Side-chain edits in an antibody Fv modelled against a DUF4387 family protein

The target, a DUF4387 family protein from Alphaproteobacteria: MAKLKDVARYVRSKAAGPFWITVDIFFPSRDVYDISRDAAGLATTAIEQALRLDPGSAKRVDVPDLAVIKYAYPRRHAQGGAFERDMHGGQQFVPLLELEI

The starting Fv: VH: QVQLQESGPGLVKPSQTLSLTCSFSGFSLSVSEMGVGWIRQPSGKGLEWLAHIKRDDSTNYNPSLKSRLTISKDTSKNQVSLKITSVTAADTAVYFCARVSDEYLIFYSWGQGTLVTVSS VL: DIQMTQSTSSLSASVGDRVTITCRASQSTDSDVNWYQQKPGKAVKLLIYWNRLLLSGVPSRFSGSGSGTDYTLTISSLQQEDFATYFCQQGDDGRVTFGQGTKLEIK

A model of the two together, with the target as the first chain:
């Protein structure tokens, strides 16, 4: 089993408007993407669990030509709201770095 | 295999409307991360983005040309069309369509282009 | 709108040379710069996306670097097939701008 940080070339998270977060996983090549895409640790349910999201709240979209998997999910607090701790969503991917895939 | 092909009139008279069609295969606009855009290149010059359209019919236009541009799609035919009204000689260019990533604005599959000349 | 400027319109180089093509954004970007190759009579071809990621099938001699406002495309050892025009491109808030292009010519 490999950790996501050791397989992915780049992992990014970002706010998508005031109510959504996206996480992008960029693989180093199409071949690595093709091997990795069906890993149990990259299933939407596994990502939901690793990020402590409500079951079924995340959506996965693959962009194979760019060797990218994208996950989108609702953020718990609106961007700029009173309870927001990560206004730009740039740290949301951190729990995924140690994920076994 | 992704393919895109532009078709257009070749020659258009000034003040008329230029209509272009992009026919594509190997992908579908029903996928949420897919779009099709139009880029043009006047002879000996650089690339100018015109517009793109996404699965949800959201559209983006080059602000300098927006009043003259209309982009639309026919998902059942795998086609995207662009109209440019009130053309002048400045609209003479090679016109490309390309598959564009929805959120990243990356143009990763391009057609070969079609030349349109605006002349009396 | 962010403008992309390629200050060099053409470069002459020989096979085997290391070539650097520059692109400047009018304001800082999140490294969302893409690089394209165009040869006469051919479709435009994506080489590098997100400043640093090589599209599958593009030779490893191509690389991208930079941040903020200053970005470069480097060809580490120029090959005959690399003589072409190179464009940088940026997208922000649904709007797209291309640099003017840098033509790489045989010396």
């Amino acid at each position: 089993m490999a950790k996501l940080k050791d397989v992915a070339r780049y992992v990014r998270s970002k706010a998508a408007g005031p109510f959504w977060i996206t996480v992008d996983i960029f693989f180093p090549s199409r071949d690595v993407y093709d091997i990795s895409r069906d890993a149990a640790g990259l299933a939407t349910t596994a990502i939901e669990q690793a990020l402590r999201l409500d079951p079924g709240s995340a959506k996965r979209v693959d962009v194979p030509d760019l060797a990218v998997i994208k996950y989108a999910y609702p953020r718990r607090h609106a961007q700029g709201g009173a309870f927001e701790r990560d206004m730009h969503g740039g740290q949301q991917f951190v729990p995924l770095l140690e994920l076994e895939i | 295999q992704v393919q895109l092909q532009e078709s257009g009139p070749g020659l258009v008279k000034p003040s008329q409307t230029l209509s272009l069609t992009c026919s594509f295969s190997g992908f579908s606009l029903s996928v949420s991360e897919m779009g099709v855009g139009w880029i043009r290149q006047p002879s000996g010059k650089g690339l100018e983005w015109l517009a793109h359209i996404k699965r949800d019919d959201s559209t983006n236009y080059n602000p300098s040309l927006k009043s003259r541009l209309t982009i639309s799609k026919d998902t059942s035919k795998n086609q995207v069309s662009l109209k440019i009204t009130s053309v002048t000689a400045a609209d003479t260019a090679v016109y490309f369509c390309a598959r564009v990533s929805d959120e990243y604005l990356i143009f990763y599959s391009w057609g070969q282009g079609t030349l349109v000349t605006v002349s009396s | 709108d962010i403008q992309m400027t390629q200050s060099t319109s053409s470069l002459s180089a020989s096979v085997g040379d290391r070539v650097t093509i520059t692109c400047r954004a009018s304001q800082s970007t999140d490294s969302d710069v893409n690089w394209y190759q165009q040869k006469p009579g051919k479709a435009v071809k994506l080489l590098i996306y997100w400043n640093r990621l090589l599209l599958s099938g593009v030779p490893s001699r191509f690389s991208g670097s930079g941040s903020g406002t200053d970005y470069t495309l480097t060809i580490s050892s120029l090959q005959q097939e690399d003589f072409a025009t190179y464009f940088c491109q940026q997208g922000d808030d649904g709007r797209v701008t291309f640099g003017q292009g840098t033509k790489l010519e045989i010396k």

The site lay mostly on the target's strands, where a nonpolar patch of F26, V61, V63 and V68 was accompanied by Y10, T22 and the charged R9, R12, K14, D24 and K70. Helices contributed R30, D65 and L66, and a loop added P28. Antibody residues are marked heavy or light, and unmarked residues belong to the target. Numbering is sequential along each chain.

In the starting design, salt bridges joined heavy E33 and heavy E103 to K70, heavy R99 to D65, and light D32 to R12. Light Y49, light W50 and light L53 gathered around F26, while heavy Y104 hydrogen-bonded to D24. Each mutant was made from and compared with the reference, the best design up to that point. All structures and binding effects were computed with a model, not measured.

1. Light Y49R was predicted to be damaging. The framework tyrosine had rested against F26 and L66 and made a hydrogen bond to the L66 backbone. The model could not place the mutant reliably, so its contacts were unknown. A flexible, charged arginine was probably a poor substitute for an aromatic ring on this nonpolar surface. The starting design remained the reference.

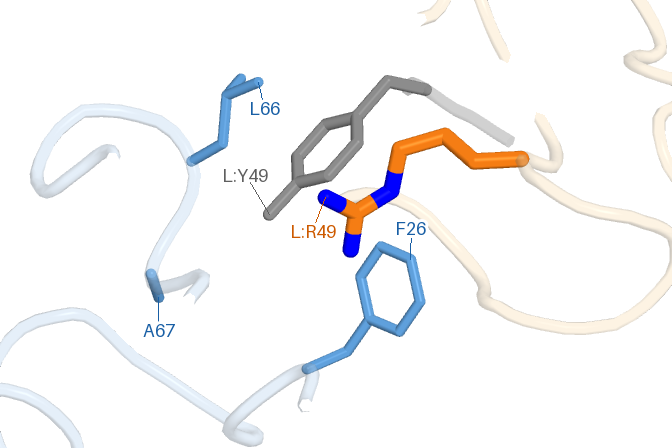
Light Y49R beside target F26, L66 and A67, with the old side chain in gray, the new one in orange and target residues in blue. In every panel, a dashed line is a polar contact in that particular model; the text goes by what most predictions agree on, which may be fewer bonds.

2. Heavy R99N with light Y49L scored below the reference. The first edit removed the CDR-H3 charge that had paired with D65. The second kept a nonpolar side chain but gave up the ring and hydroxyl of the tyrosine that had met F26 and L66. No dependable arrangement of the complex emerged, and either edit, or both, could have been responsible. Neither was kept.

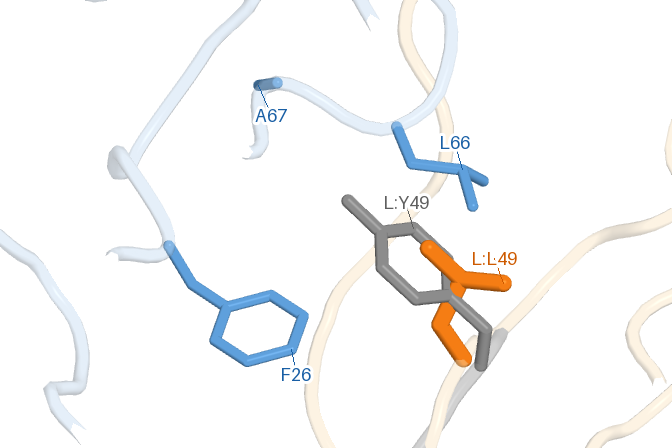
Light Y49L near target F26, L66 and A67, with the mutant laid onto the earlier design's pose.

3. Heavy E33I made the Fv less likely to bind, by the model. This CDR-H1 glutamate had lain against V61 and formed a salt bridge with K70. Isoleucine might suit a neighbouring valine, but a branched side chain with no polar group may have fitted badly beside the lysine. The mutant's placement was too uncertain to check this, and the glutamate stayed.

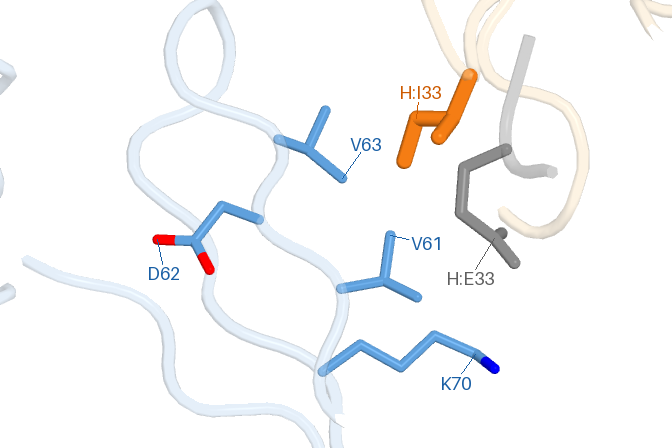
Heavy E33I with target V61, D62, V63 and K70.

4. Light D32E was predicted to be advantageous. Both acids formed a salt bridge from CDR-L1 to R12, and the extra methylene of glutamate may have let the charges meet with less strain. Contacts also appeared in CDR-H3: heavy Y104 settled against F26, and heavy E103 hydrogen-bonded to T22, although it also approached the similarly charged D24. This mutant became the reference.

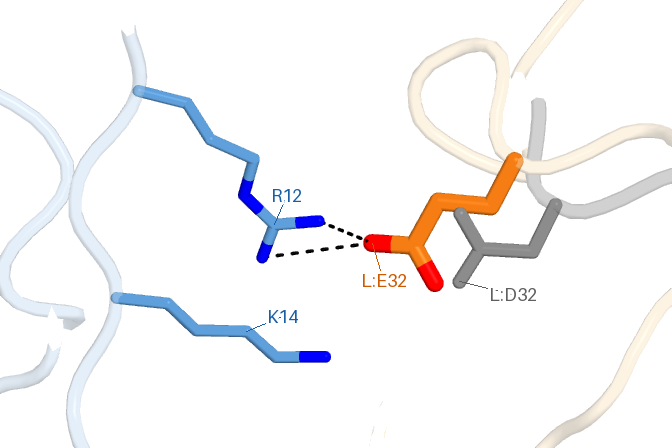
Light D32E alongside target R12 and K14.

5. With light W50Y, the Fv was predicted to bind more tightly. The CDR-L2 tryptophan had leaned on Y10, R12 and F26. Tyrosine preserved that packing and added a hydrogen bond to R12 and a backbone hydrogen bond with Y10. Elsewhere, heavy Y104 reached K14 and heavy Y108 reached V63. A slimmer side chain with a polar tip seemed better matched to this mixed aromatic and charged surface. The edit was carried forward.

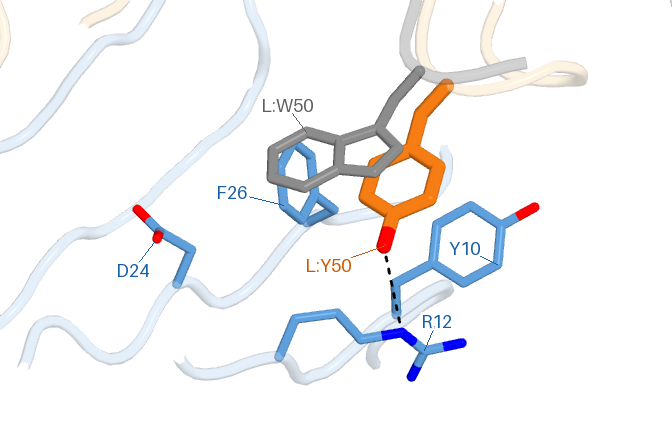
Light W50Y among target Y10, R12, D24 and F26.

6. Heavy S101F and heavy E103D together scored far above the reference. The serine had made no lasting contact, whereas phenylalanine lay against F26, V63, L66, V68 and K70. Aspartate kept the glutamate's K70 salt bridge, its backbone hydrogen bond with K14 and its closeness to the negative D24, and it hydrogen-bonded to T22 in place of packing against K14 and T22. Light L53 gained contact with P28, while heavy E33 and heavy Y108 left V63. Covering the nonpolar patch was a plausible source of the gain, but neither edit was tested alone. Both entered the reference.

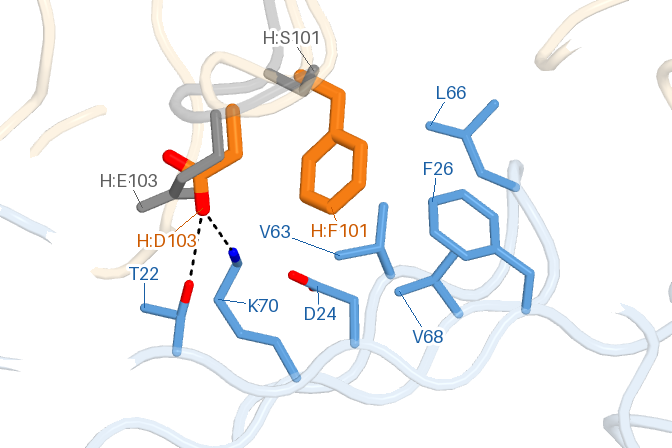
Heavy S101F and heavy E103D with target T22, D24, F26, V63, L66, V68 and K70.

7. Light Y50Q was predicted to be tolerated, leaving binding about the same. Glutamine retained the tyrosine's hydrogen bonds with Y10 and R12 and still touched Y10 and F26, although it no longer packed against R12. That arginine gained salt bridges with light D30 and light E32. A ring therefore appeared dispensable when a long polar side chain could reach the same partners. The reference kept its tyrosine.

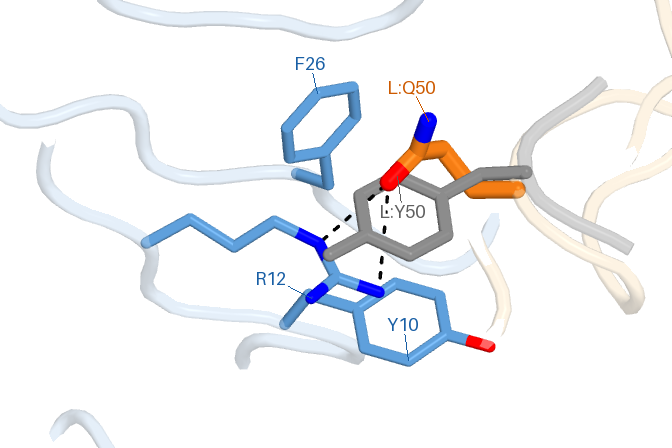
Light Y50Q facing target Y10, R12 and F26.

8. The light Y50N mutant was predicted to bind more weakly. Asparagine held on to Y10, through both packing and the backbone hydrogen bond, but lost R12 and F26. Heavy R55 also came near the positive K59. Since asparagine carries the same amide as glutamine on a shorter stem, the comparison suggested that reach mattered at this position. The edit was dropped.

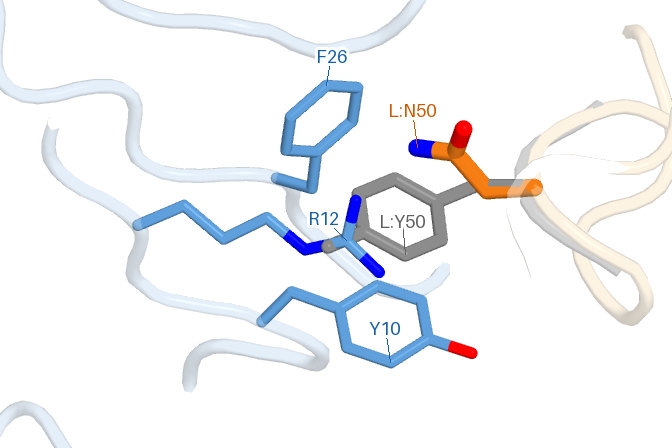
Light Y50N next to target Y10, R12 and F26.

9. Light Y49R, now made in the current reference, was predicted to be severely damaging. Arginine still touched F26, but the tyrosine's packing against L66 and its hydrogen bond to that residue's backbone were gone. The disturbance spread, as light Y50 lost its backbone hydrogen bond with Y10 and light L53 parted from P28. Together with the first mutant, this suggested that the framework tyrosine helped seat the neighbouring CDR-L2. The reference was unchanged.

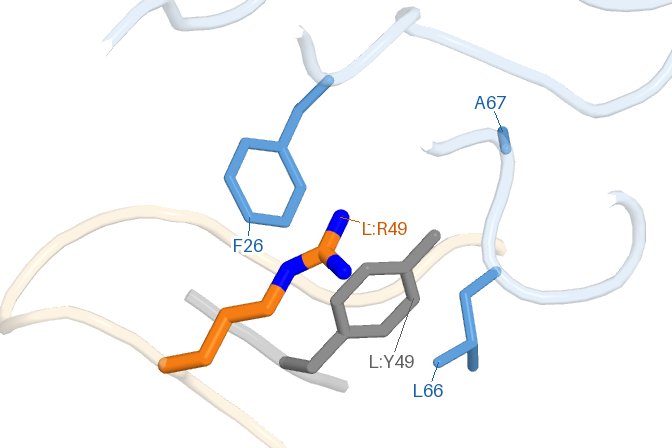
Light Y49R shown with target F26, L66 and A67.

10. Heavy F101N combined with heavy Y104F was less likely to bind, by the model. Of the patch that heavy F101 had covered, asparagine touched only L66. Heavy F104 stayed against D24 and F26 and exchanged K14 for V68, but without a hydroxyl it lost the hydrogen bond to D24. Salt bridges shifted too, with light E32 moving from K14 to R12 and heavy D103 pairing with K14. Reduced nonpolar cover and the missing hydrogen bond were both possible causes that this mutant could not separate. Both edits were set aside.

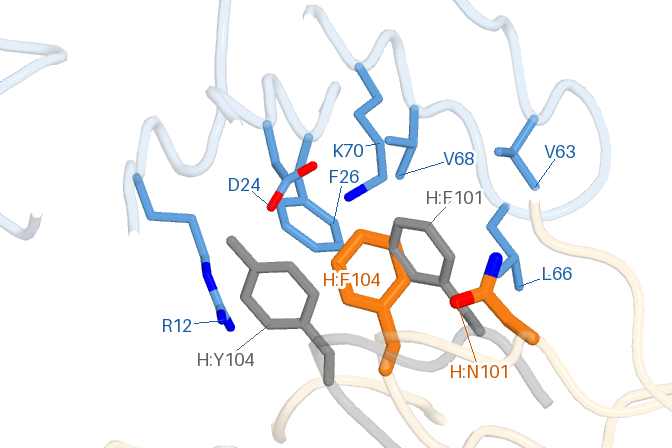
Heavy F101N and heavy Y104F amid target R12, D24, F26, V63, L66, V68 and K70.

11. Light R52K scored about level with the reference. The CDR-L2 arginine had sat close to R9, bringing like charges together, and lysine did the same. Exchanging one long basic side chain for another presumably left any repulsion much as it was. The arginine was retained.

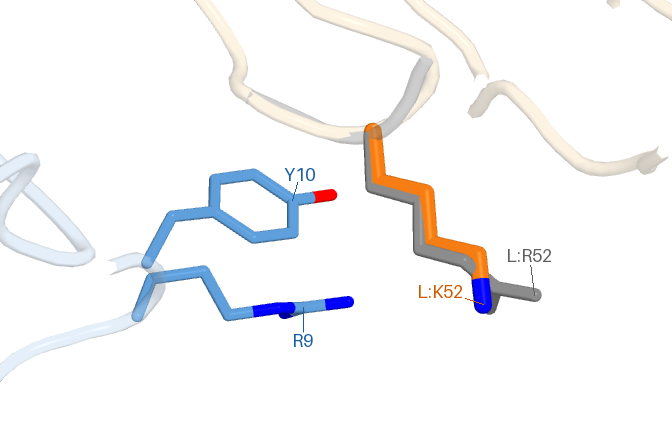
Light R52K near target R9 and Y10.

12. Heavy F101K was predicted to bind about as tightly as the reference. Lysine kept contact with F26 and L66, gave up V63 and V68, and formed a salt bridge with D24. Its charge also lay near K70, and heavy Y104 lost its hydrogen bond to D24. The hydrocarbon stem of lysine probably replaced part of the ring's packing, with the new ion pair offsetting the losses. Phenylalanine stayed in the reference.

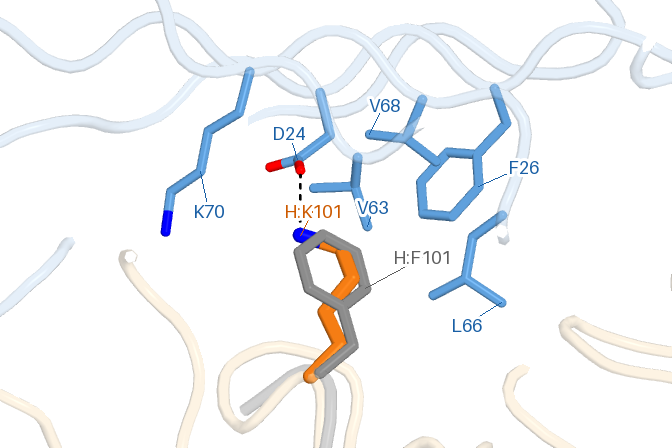
Heavy F101K among target D24, F26, V63, L66, V68 and K70.

13. Light S56D was predicted to be neutral. The CDR-L2 serine had only grazed R30, and aspartate rested against it more fully. Although the charges were complementary, no salt bridge appeared. Extra contact with a flexible arginine, apparently at the rim of the site, may have been worth little. The edit was not carried forward.

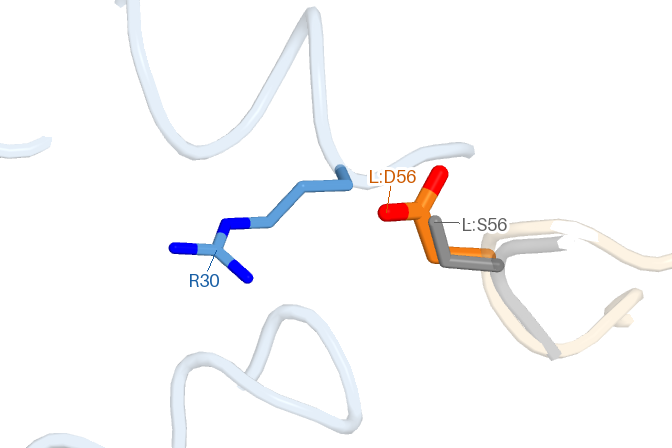
Light S56D beside target R30.

14. Heavy E33Y left the Fv about as likely to bind, by the model. In the reference, the glutamate lay against V61 and K70 without its original salt bridge, and tyrosine lay against T22 and K70. CDR-H3 adjusted: heavy D102 took over both the K70 salt bridge and the proximity to D24 from heavy D103, which also lost its backbone hydrogen bond with K14. A negative charge at heavy position 33 thus seemed unnecessary in this background. The reference stood.

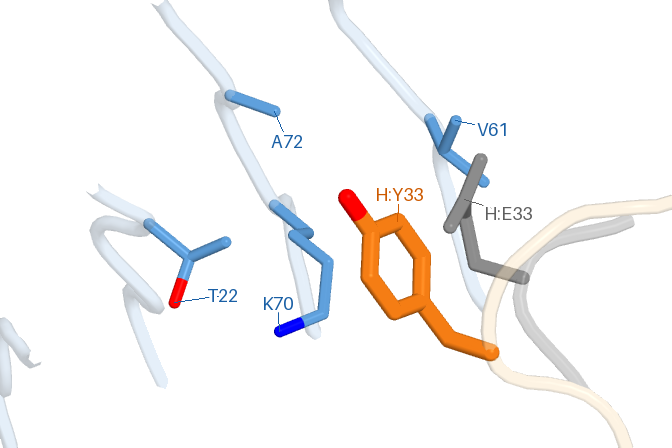
Heavy E33Y with target T22, V61, K70 and A72.

15. Light R52Q made no appreciable difference to predicted binding. Glutamine replaced the like-charge encounter with R9 by a hydrogen bond, which would ordinarily be expected to help. Heavy R55 meanwhile moved near K59, creating another pair of positive charges, but the contacts did not clearly explain the lack of gain. The edit was not adopted.

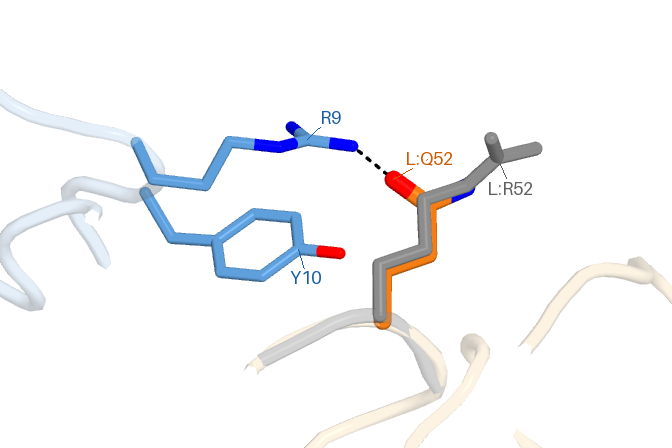
Light R52Q alongside target R9 and Y10.

16. Heavy Y108A was predicted to be tolerated, with little change either way. This CDR-H3 tyrosine had lain across D65 and L66, whereas alanine only brushed L66. That a whole ring could be removed suggested that its contacts contributed little, perhaps because heavy R99, heavy F101 and light Y49 already engaged the same residues. The tyrosine was left in place.

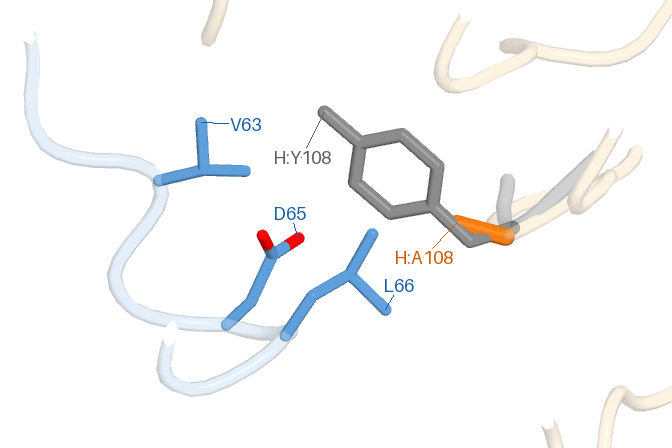
Heavy Y108A near target V63, D65 and L66.

The best design overall was mutant 6, which carried light D32E, light W50Y, heavy S101F and heavy E103D. It scored far above the starting design, and its interface was modelled with confidence.

Its sequence: VH: QVQLQESGPGLVKPSQTLSLTCSFSGFSLSVSEMGVGWIRQPSGKGLEWLAHIKRDDSTNYNPSLKSRLTISKDTSKNQVSLKITSVTAADTAVYFCARVFDDYLIFYSWGQGTLVTVSS VL: DIQMTQSTSSLSASVGDRVTITCRASQSTDSEVNWYQQKPGKAVKLLIYYNRLLLSGVPSRFSGSGSGTDYTLTISSLQQEDFATYFCQQGDDGRVTFGQGTKLEIK

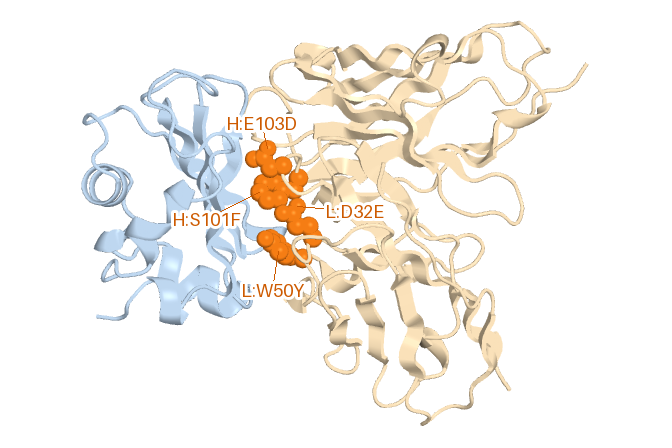
The whole final complex, with the target in pale blue, the Fv in pale orange and the side chains that differ from the start as orange spheres.

For this target, the predictions favored a binder that covered the nonpolar surface around F26 and L66 and met the surrounding charges with polar groups. Light position 49 was best served by tyrosine, which combined packing with a hydrogen bond to the L66 backbone. Heavy position 101 suited a side chain large enough to span F26 and L66, whether phenylalanine or lysine. Light position 50 called for reach to F26 and a hydrogen bond to R12, which tyrosine and glutamine both supplied.

Around this core, the favored design placed light E32 by R12 and K14, heavy D103 by K70, heavy R99 by D65 and heavy Y104 by D24, although these heavy positions were only edited in combination with others. Light positions 52 and 56 and heavy position 108 accepted the replacements tried, and heavy position 33 accepted tyrosine. The predictions argued against arginine at light 49, asparagine at light 50 and, in the starting background, isoleucine at heavy 33. They also disfavored the paired edits that stripped packing and polar contacts together: heavy R99N with light Y49L, and heavy F101N with heavy Y104F.